# Shaping a minibinder against a Ger(x)C spore germination domain

The starting design is an 85-residue minibinder with helices and a pair of strands. Its target is the C-terminal domain of a Ger(x)C family spore germination protein from Bacillaceae.

Target: MEGLVLFNDRKLAGTLSREESTLFLFLNNKRGKYARFTKNINDNKSKMTNFISLNVDNMRRKLDVSVNNDGDVSVNLNLRLDLAGEEFPIGNVPKKLNQLNEELSKSFTSEAGEVIHKLQVANCDAFGIGRRLIAFHHGSWLKKDKASYFKNVKFKSKVEVEIVRYGIVK

Starting design: HSSSEAFEDFELSDELYEKIRDFYAELENEDSDAEELDARNRRLAREIIEAIQEKFGLDEDLDDYDLDLELFEHGGKLNLIVSIR

The binder's second strand pairs with the target's backbone at Gly3, Val5, Phe7 and Asp9, while an early binder loop pairs with target Arg10 and Leu12. Hydrophobic side chains gather around target Phe7, and the binder's first strand reaches toward target Asp125 and Tyr149.

Every structure and binding outcome here is a model's prediction, with nothing measured in an assay. Each round edits the best binder so far, called the reference, which changes only when a variant beats it.

## Round 1

Problem: What does Glu8Thr + Ile52Met do to the starting design?

Solution: By the model, binding is about as likely as before. In the second helix, Ile52 touches target Phe7, and the longer methionine also reaches target Val5 and Leu12. However, binder Phe7 loses target Leu12, so packing may simply be redistributed. Position 8 stays peripheral.

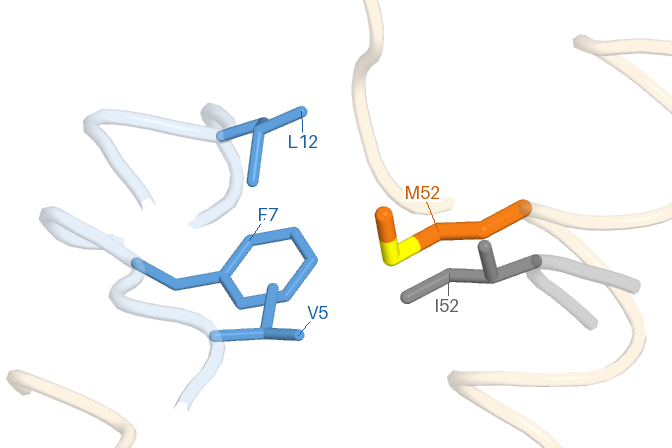
Ile52Met beside target Val5, Phe7 and Leu12, with the old side chain gray, the new one orange and target residues blue. Throughout, dashed lines are the polar contacts of just the one model drawn; the description keeps to bonds found in a majority of the models.

## Round 2

Problem: How does Tyr17Leu + Leu62Phe + Leu78Ala fare?

Solution: The predicted chance of binding hardly moves. Leu17 gives up tyrosine's hydrogen bond to target Asp9, and Phe62 finds no lasting partner. Ala78 keeps the strand's bond to Asp9, which uses the backbone and so may not need a large side chain.

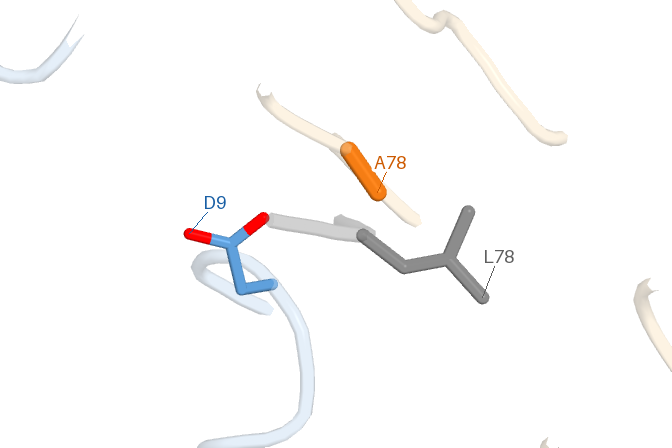
Leu78Ala next to target Asp9.

## Round 3

Problem: What follows from Asp14Asn + Asn79Asp?

Solution: This pair is more likely to bind, by the model, and makes the new reference. In the first helix, position 14 trades a salt bridge with target Arg10 for a hydrogen bond. On the second strand, position 79 shifts its hydrogen bonds from the backbone of target Phe7 and Asn123 to that of Asp9 and Asp125. A carboxylate is a good acceptor for backbone NH groups, which may help, though neither edit is tested alone.

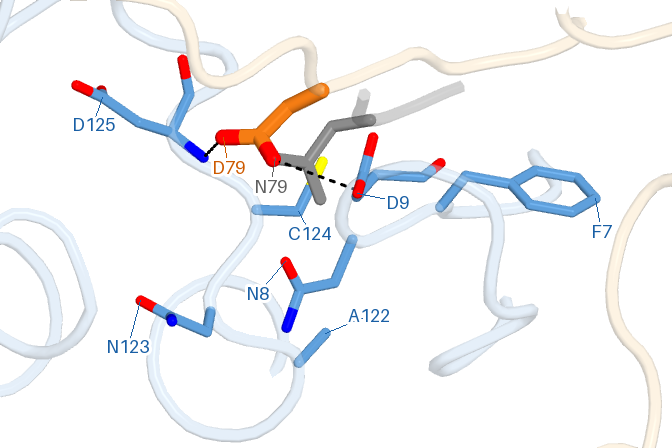
Asn79Asp among target Phe7, Asp9, Asn123, Cys124 and Asp125.

## Round 4

Problem: Does Glu11Asp + Tyr17Phe + Ile84Val shift the prediction?

Solution: The model finds it neither more nor less likely to bind. Asp11 gains a salt bridge with target Lys11, while Phe17 loses the hydrogen bond to target Asp9. Val84, beta-branched like isoleucine, preserves the packing on target Met1 and Glu2 and the backbone bond to Gly3.

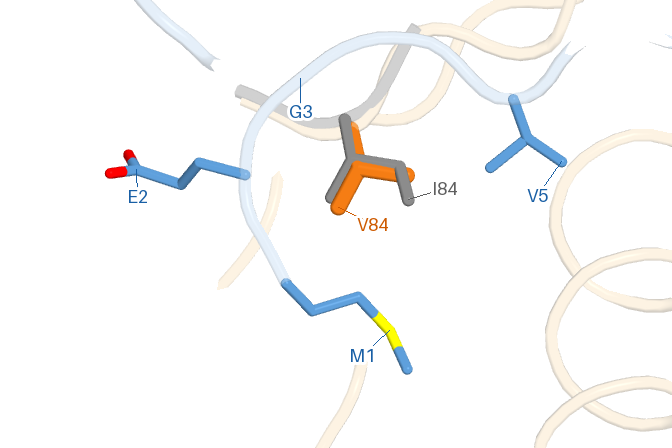
Ile84Val with target Met1, Glu2, Gly3 and Val5.

## Round 5

Problem: What about Phe10Met + His74Ile + Leu80Asn?

Solution: Binding becomes far less likely in the model. Met10 loses contact with target Phe7, and Ile74 cannot make histidine's hydrogen bond to target Tyr149. Asn80 keeps its backbone pairing but puts a polar amide against target Phe7. A weakened hydrophobic cluster is one plausible cause.

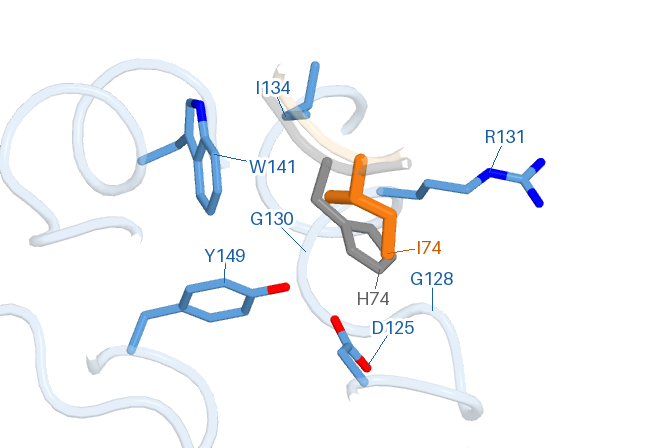
His74Ile near target Asp125, Gly130, Arg131, Trp141 and Tyr149.

## Round 6

Problem: Where does Phe7Met + Ile84Tyr lead?

Solution: It leads to a design the model rates much less likely to bind. Binder Met7 keeps target Leu12 but loses Thr15. Tyr84 spreads along the target from Met1 to Val5, while binder Tyr65 loses target Glu2. The ring may crowd the end of the strand despite touching more of it.

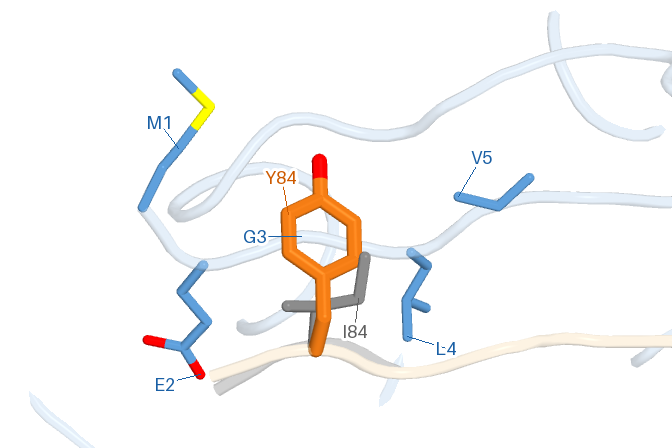
Ile84Tyr along target Met1 through Val5.

## Round 7

Problem: How does the model respond to Glu8Gly + Phe72Tyr + Lys77Ile?

Solution: It judges binding more likely, and all three edits carry forward. Phe72 rests on target Ala126, whereas Tyr72 lies against target Asp125 and Arg131 and hydrogen-bonds to Tyr149. Position 77 exchanges hydrogen bonds to target Asn8 and Asn123 for packing on Asn8 and Ala147. Gly8 stays peripheral. The new hydroxyl and the nonpolar packing could both contribute.

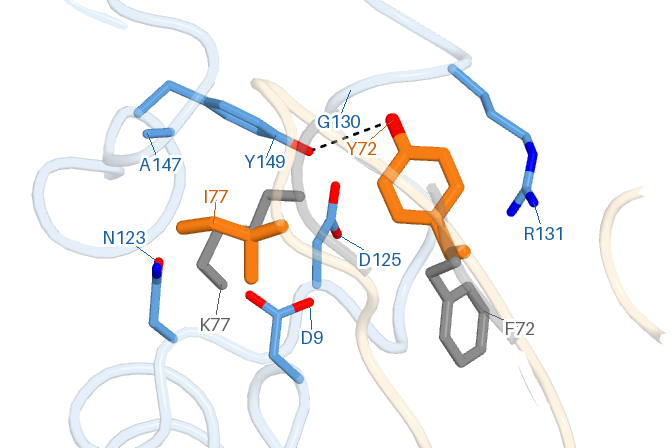
Lys77Ile + Phe72Tyr near target Asn123, Asp125, Arg131, Ala147 and Tyr149, with the old binder laid onto the new pose.

## Round 8

Problem: What comes of Ala6Lys + His74Ala + Arg85Gln?

Solution: Modelled binding is about as likely as for the reference. Position 74 leaves target Lys146, Ala147 and Tyr149 for Gly130 and Trp141. The terminal Gln85 picks up a hydrogen bond to the backbone of target Lys33, and Lys6 stays off the interface. Histidine seems replaceable in this setting.

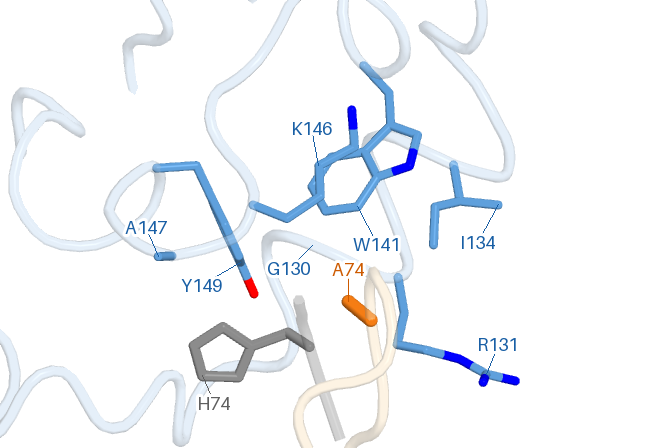
His74Ala near target Gly130, Trp141, Lys146, Ala147 and Tyr149.

## Round 9

Problem: What is the effect of Ile77Asp + Ile84Leu?

Solution: The predicted likelihood of binding drops sharply. Asp77 abandons the packing on target Asn8 and Ala147 and sits near target Asp9, where like charges probably repel. Leu84 holds target Met1 and Gly3 but loses Glu2. Either edit could be responsible.

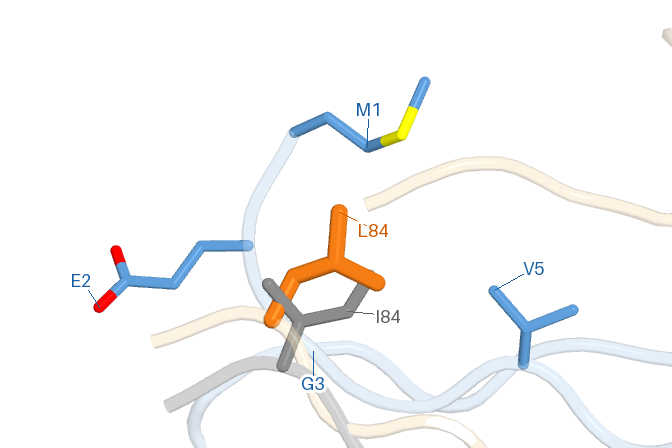
Ile84Leu beside target Met1, Glu2, Gly3 and Val5.

## Round 10

Problem: And Ile48Leu + Ile84Gly?

Solution: This variant is far less likely to bind, by the model, which cannot place it with confidence. That leaves no reliable new contacts to read. In the reference, Ile48 touches target Phe7 and Ile84 covers target Met1 and Glu2. Glycine removes that cover and may loosen the strand.

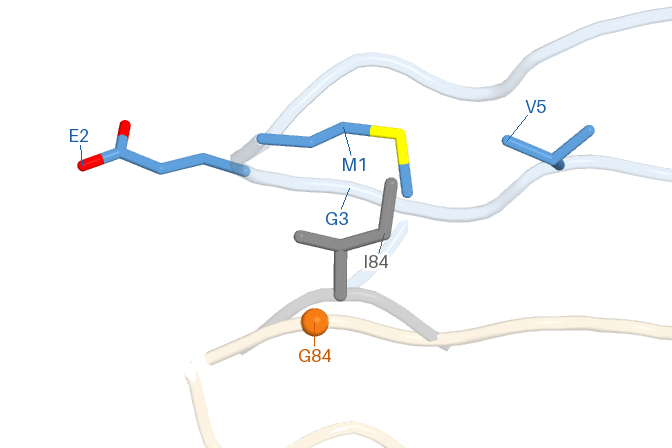
Ile84Gly with target Met1, Glu2, Gly3 and Val5.

## Round 11

Problem: How does Gly76His + Ile84Leu compare?

Solution: The model puts its chance of binding far below the reference's. Leu84 again loses target Glu2, and binder Tyr72 loses its bond to target Tyr149. His76 only grazes target Asp9, as glycine does, but might strain the turn between the strands. Leu84 is the common suspect with round 9.

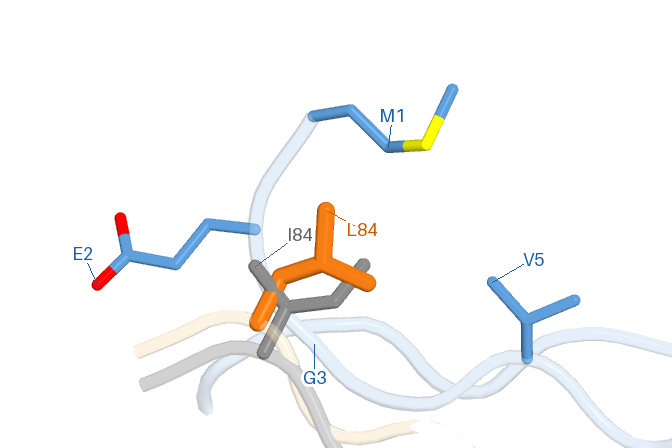
Ile84Leu against target Met1, Glu2, Gly3 and Val5.

## Round 12

Problem: What does Leu58Val + Val82Ile bring?

Solution: Binding is essentially as likely as before, by the model. Loop residue Val58 settles closer against target Met1. Ile82 keeps the backbone bond to target Val5 and adds packing on Val5 and Phe7, so the extra carbon fits without evident benefit.

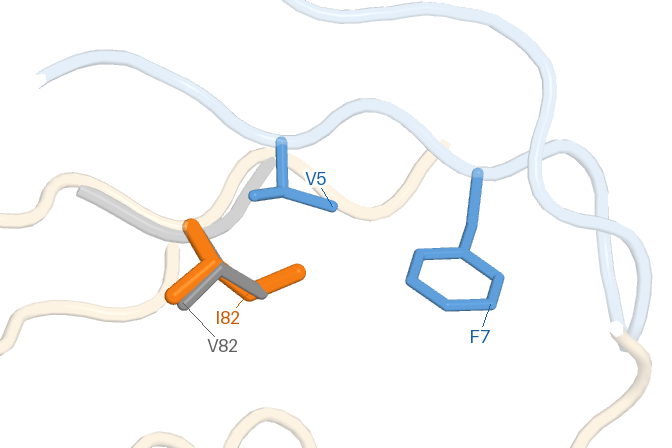
Val82Ile beside target Val5 and Phe7.

## Round 13

Problem: What happens with Tyr72Asn + Leu80Trp?

Solution: The model considers this design less likely to bind. Asn72 bonds to the backbone of target Ala126 but gives up tyrosine's contacts with Asp125, Arg131 and Tyr149. Trp80 stays on target Phe7 and adds a bond to Asp9's backbone, while binder Ile77 loses its packing. The missing ring or the added bulk could explain the decline.

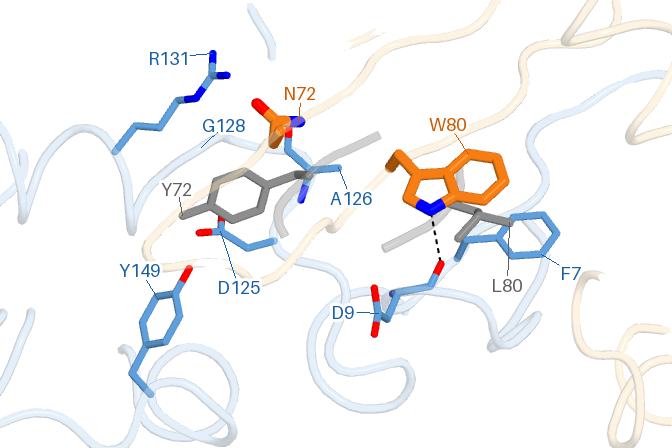
Leu80Trp + Tyr72Asn near target Phe7, Asp9, Asp125, Ala126, Arg131 and Tyr149.

## Round 14

Problem: How does Leu12Val + Ile48Leu + Ile77Phe turn out?

Solution: It is much less likely to bind, according to the model. Binder Val12 and Leu48 retain their partners, including target Phe7, while Phe77 keeps target Ala147 but loses Asn8. Binder Glu60 and Tyr65 also lose hydrogen bonds to target Met1. These scattered changes identify no single cause.

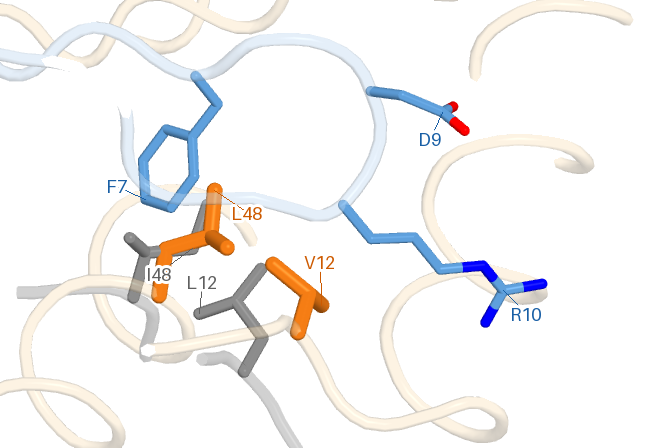
Leu12Val + Ile48Leu near target Phe7, Asp9 and Arg10.

## Round 15

Problem: What does Ser4Gly + Tyr17Phe + Ile20Leu change?

Solution: Its computed chance of binding falls steeply. Phe17 loses the hydrogen bond to target Asp9, but that is tolerated in round 4. Positions 4 and 20 make no lasting target contact, yet binder Tyr72 slips off target Asp125, Arg131 and Tyr149. The effect may be indirect, through the binder's own fold.

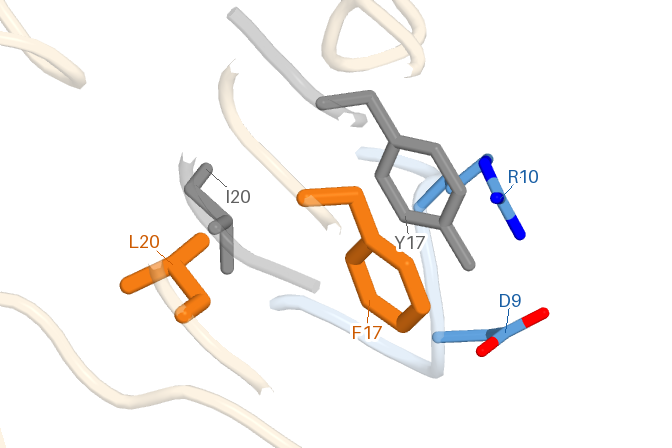
Tyr17Phe + Ile20Leu near target Asp9 and Arg10.

## Round 16

Problem: Where does Phe10Leu + Ile77Leu + Leu80Phe land?

Solution: The model sees roughly the same likelihood of binding. Leu10 loses target Phe7 but keeps target Leu12, and Leu77 packs on target Lys146 and Ala147. Phe80 maintains packing and backbone pairing with target Phe7. All three stay hydrophobic, which may explain the tolerance.

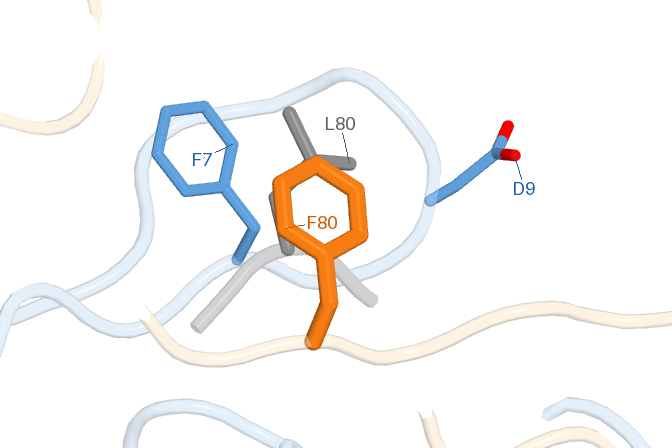
Leu80Phe beside target Phe7 and Asp9.

## What this target wants

The best design comes from round 7 and carries Glu8Gly + Asp14Asn + Phe72Tyr + Lys77Ile + Asn79Asp. The model rates it far more likely to bind than the start and is confident in its interface.

Final design: HSSSEAFGDFELSNELYEKIRDFYAELENEDSDAEELDARNRRLAREIIEAIQEKFGLDEDLDDYDLDLELYEHGGILDLIVSIR

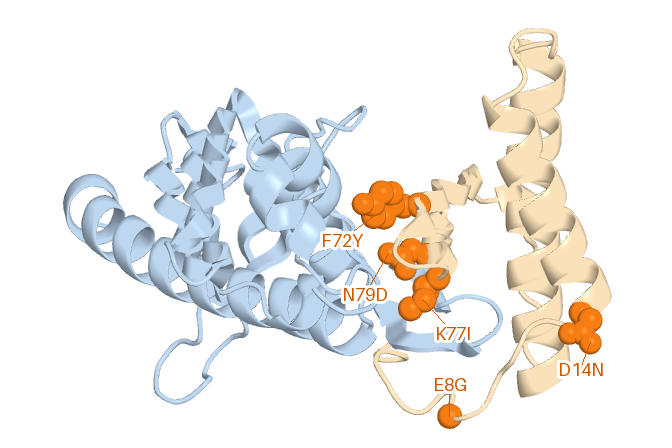
The final complex, with the target pale blue, the binder pale orange and side chains that differ from the start as orange spheres.

Because every round combines edits, preferences at single positions are inferences. The predictions favor keeping the backbone pairing through binder positions 78, 80, 82 and 84, and through 10 and 12 in the loop. They also favor a hydrophobic cluster around target Phe7, supplied by binder Phe10, Leu12, Ile48, Ile52 and Leu80.

Near target Asp125 and Tyr149, the favored binder combination is Tyr72 for its ring and hydroxyl, Asp79 for backbone hydrogen bonds, and isoleucine or leucine at 77 to pack on target Ala147. Binder Asn14, Glu18 and Arg21 give target Arg10 and Asp9 polar partners.

Binder position 84 appears to want a beta-branched side chain, since valine is tolerated while tyrosine, leucine and glycine appear only in large predicted losses. The predictions also argue against an acid at 77, asparagine at 72 or 80, and leucine at 48.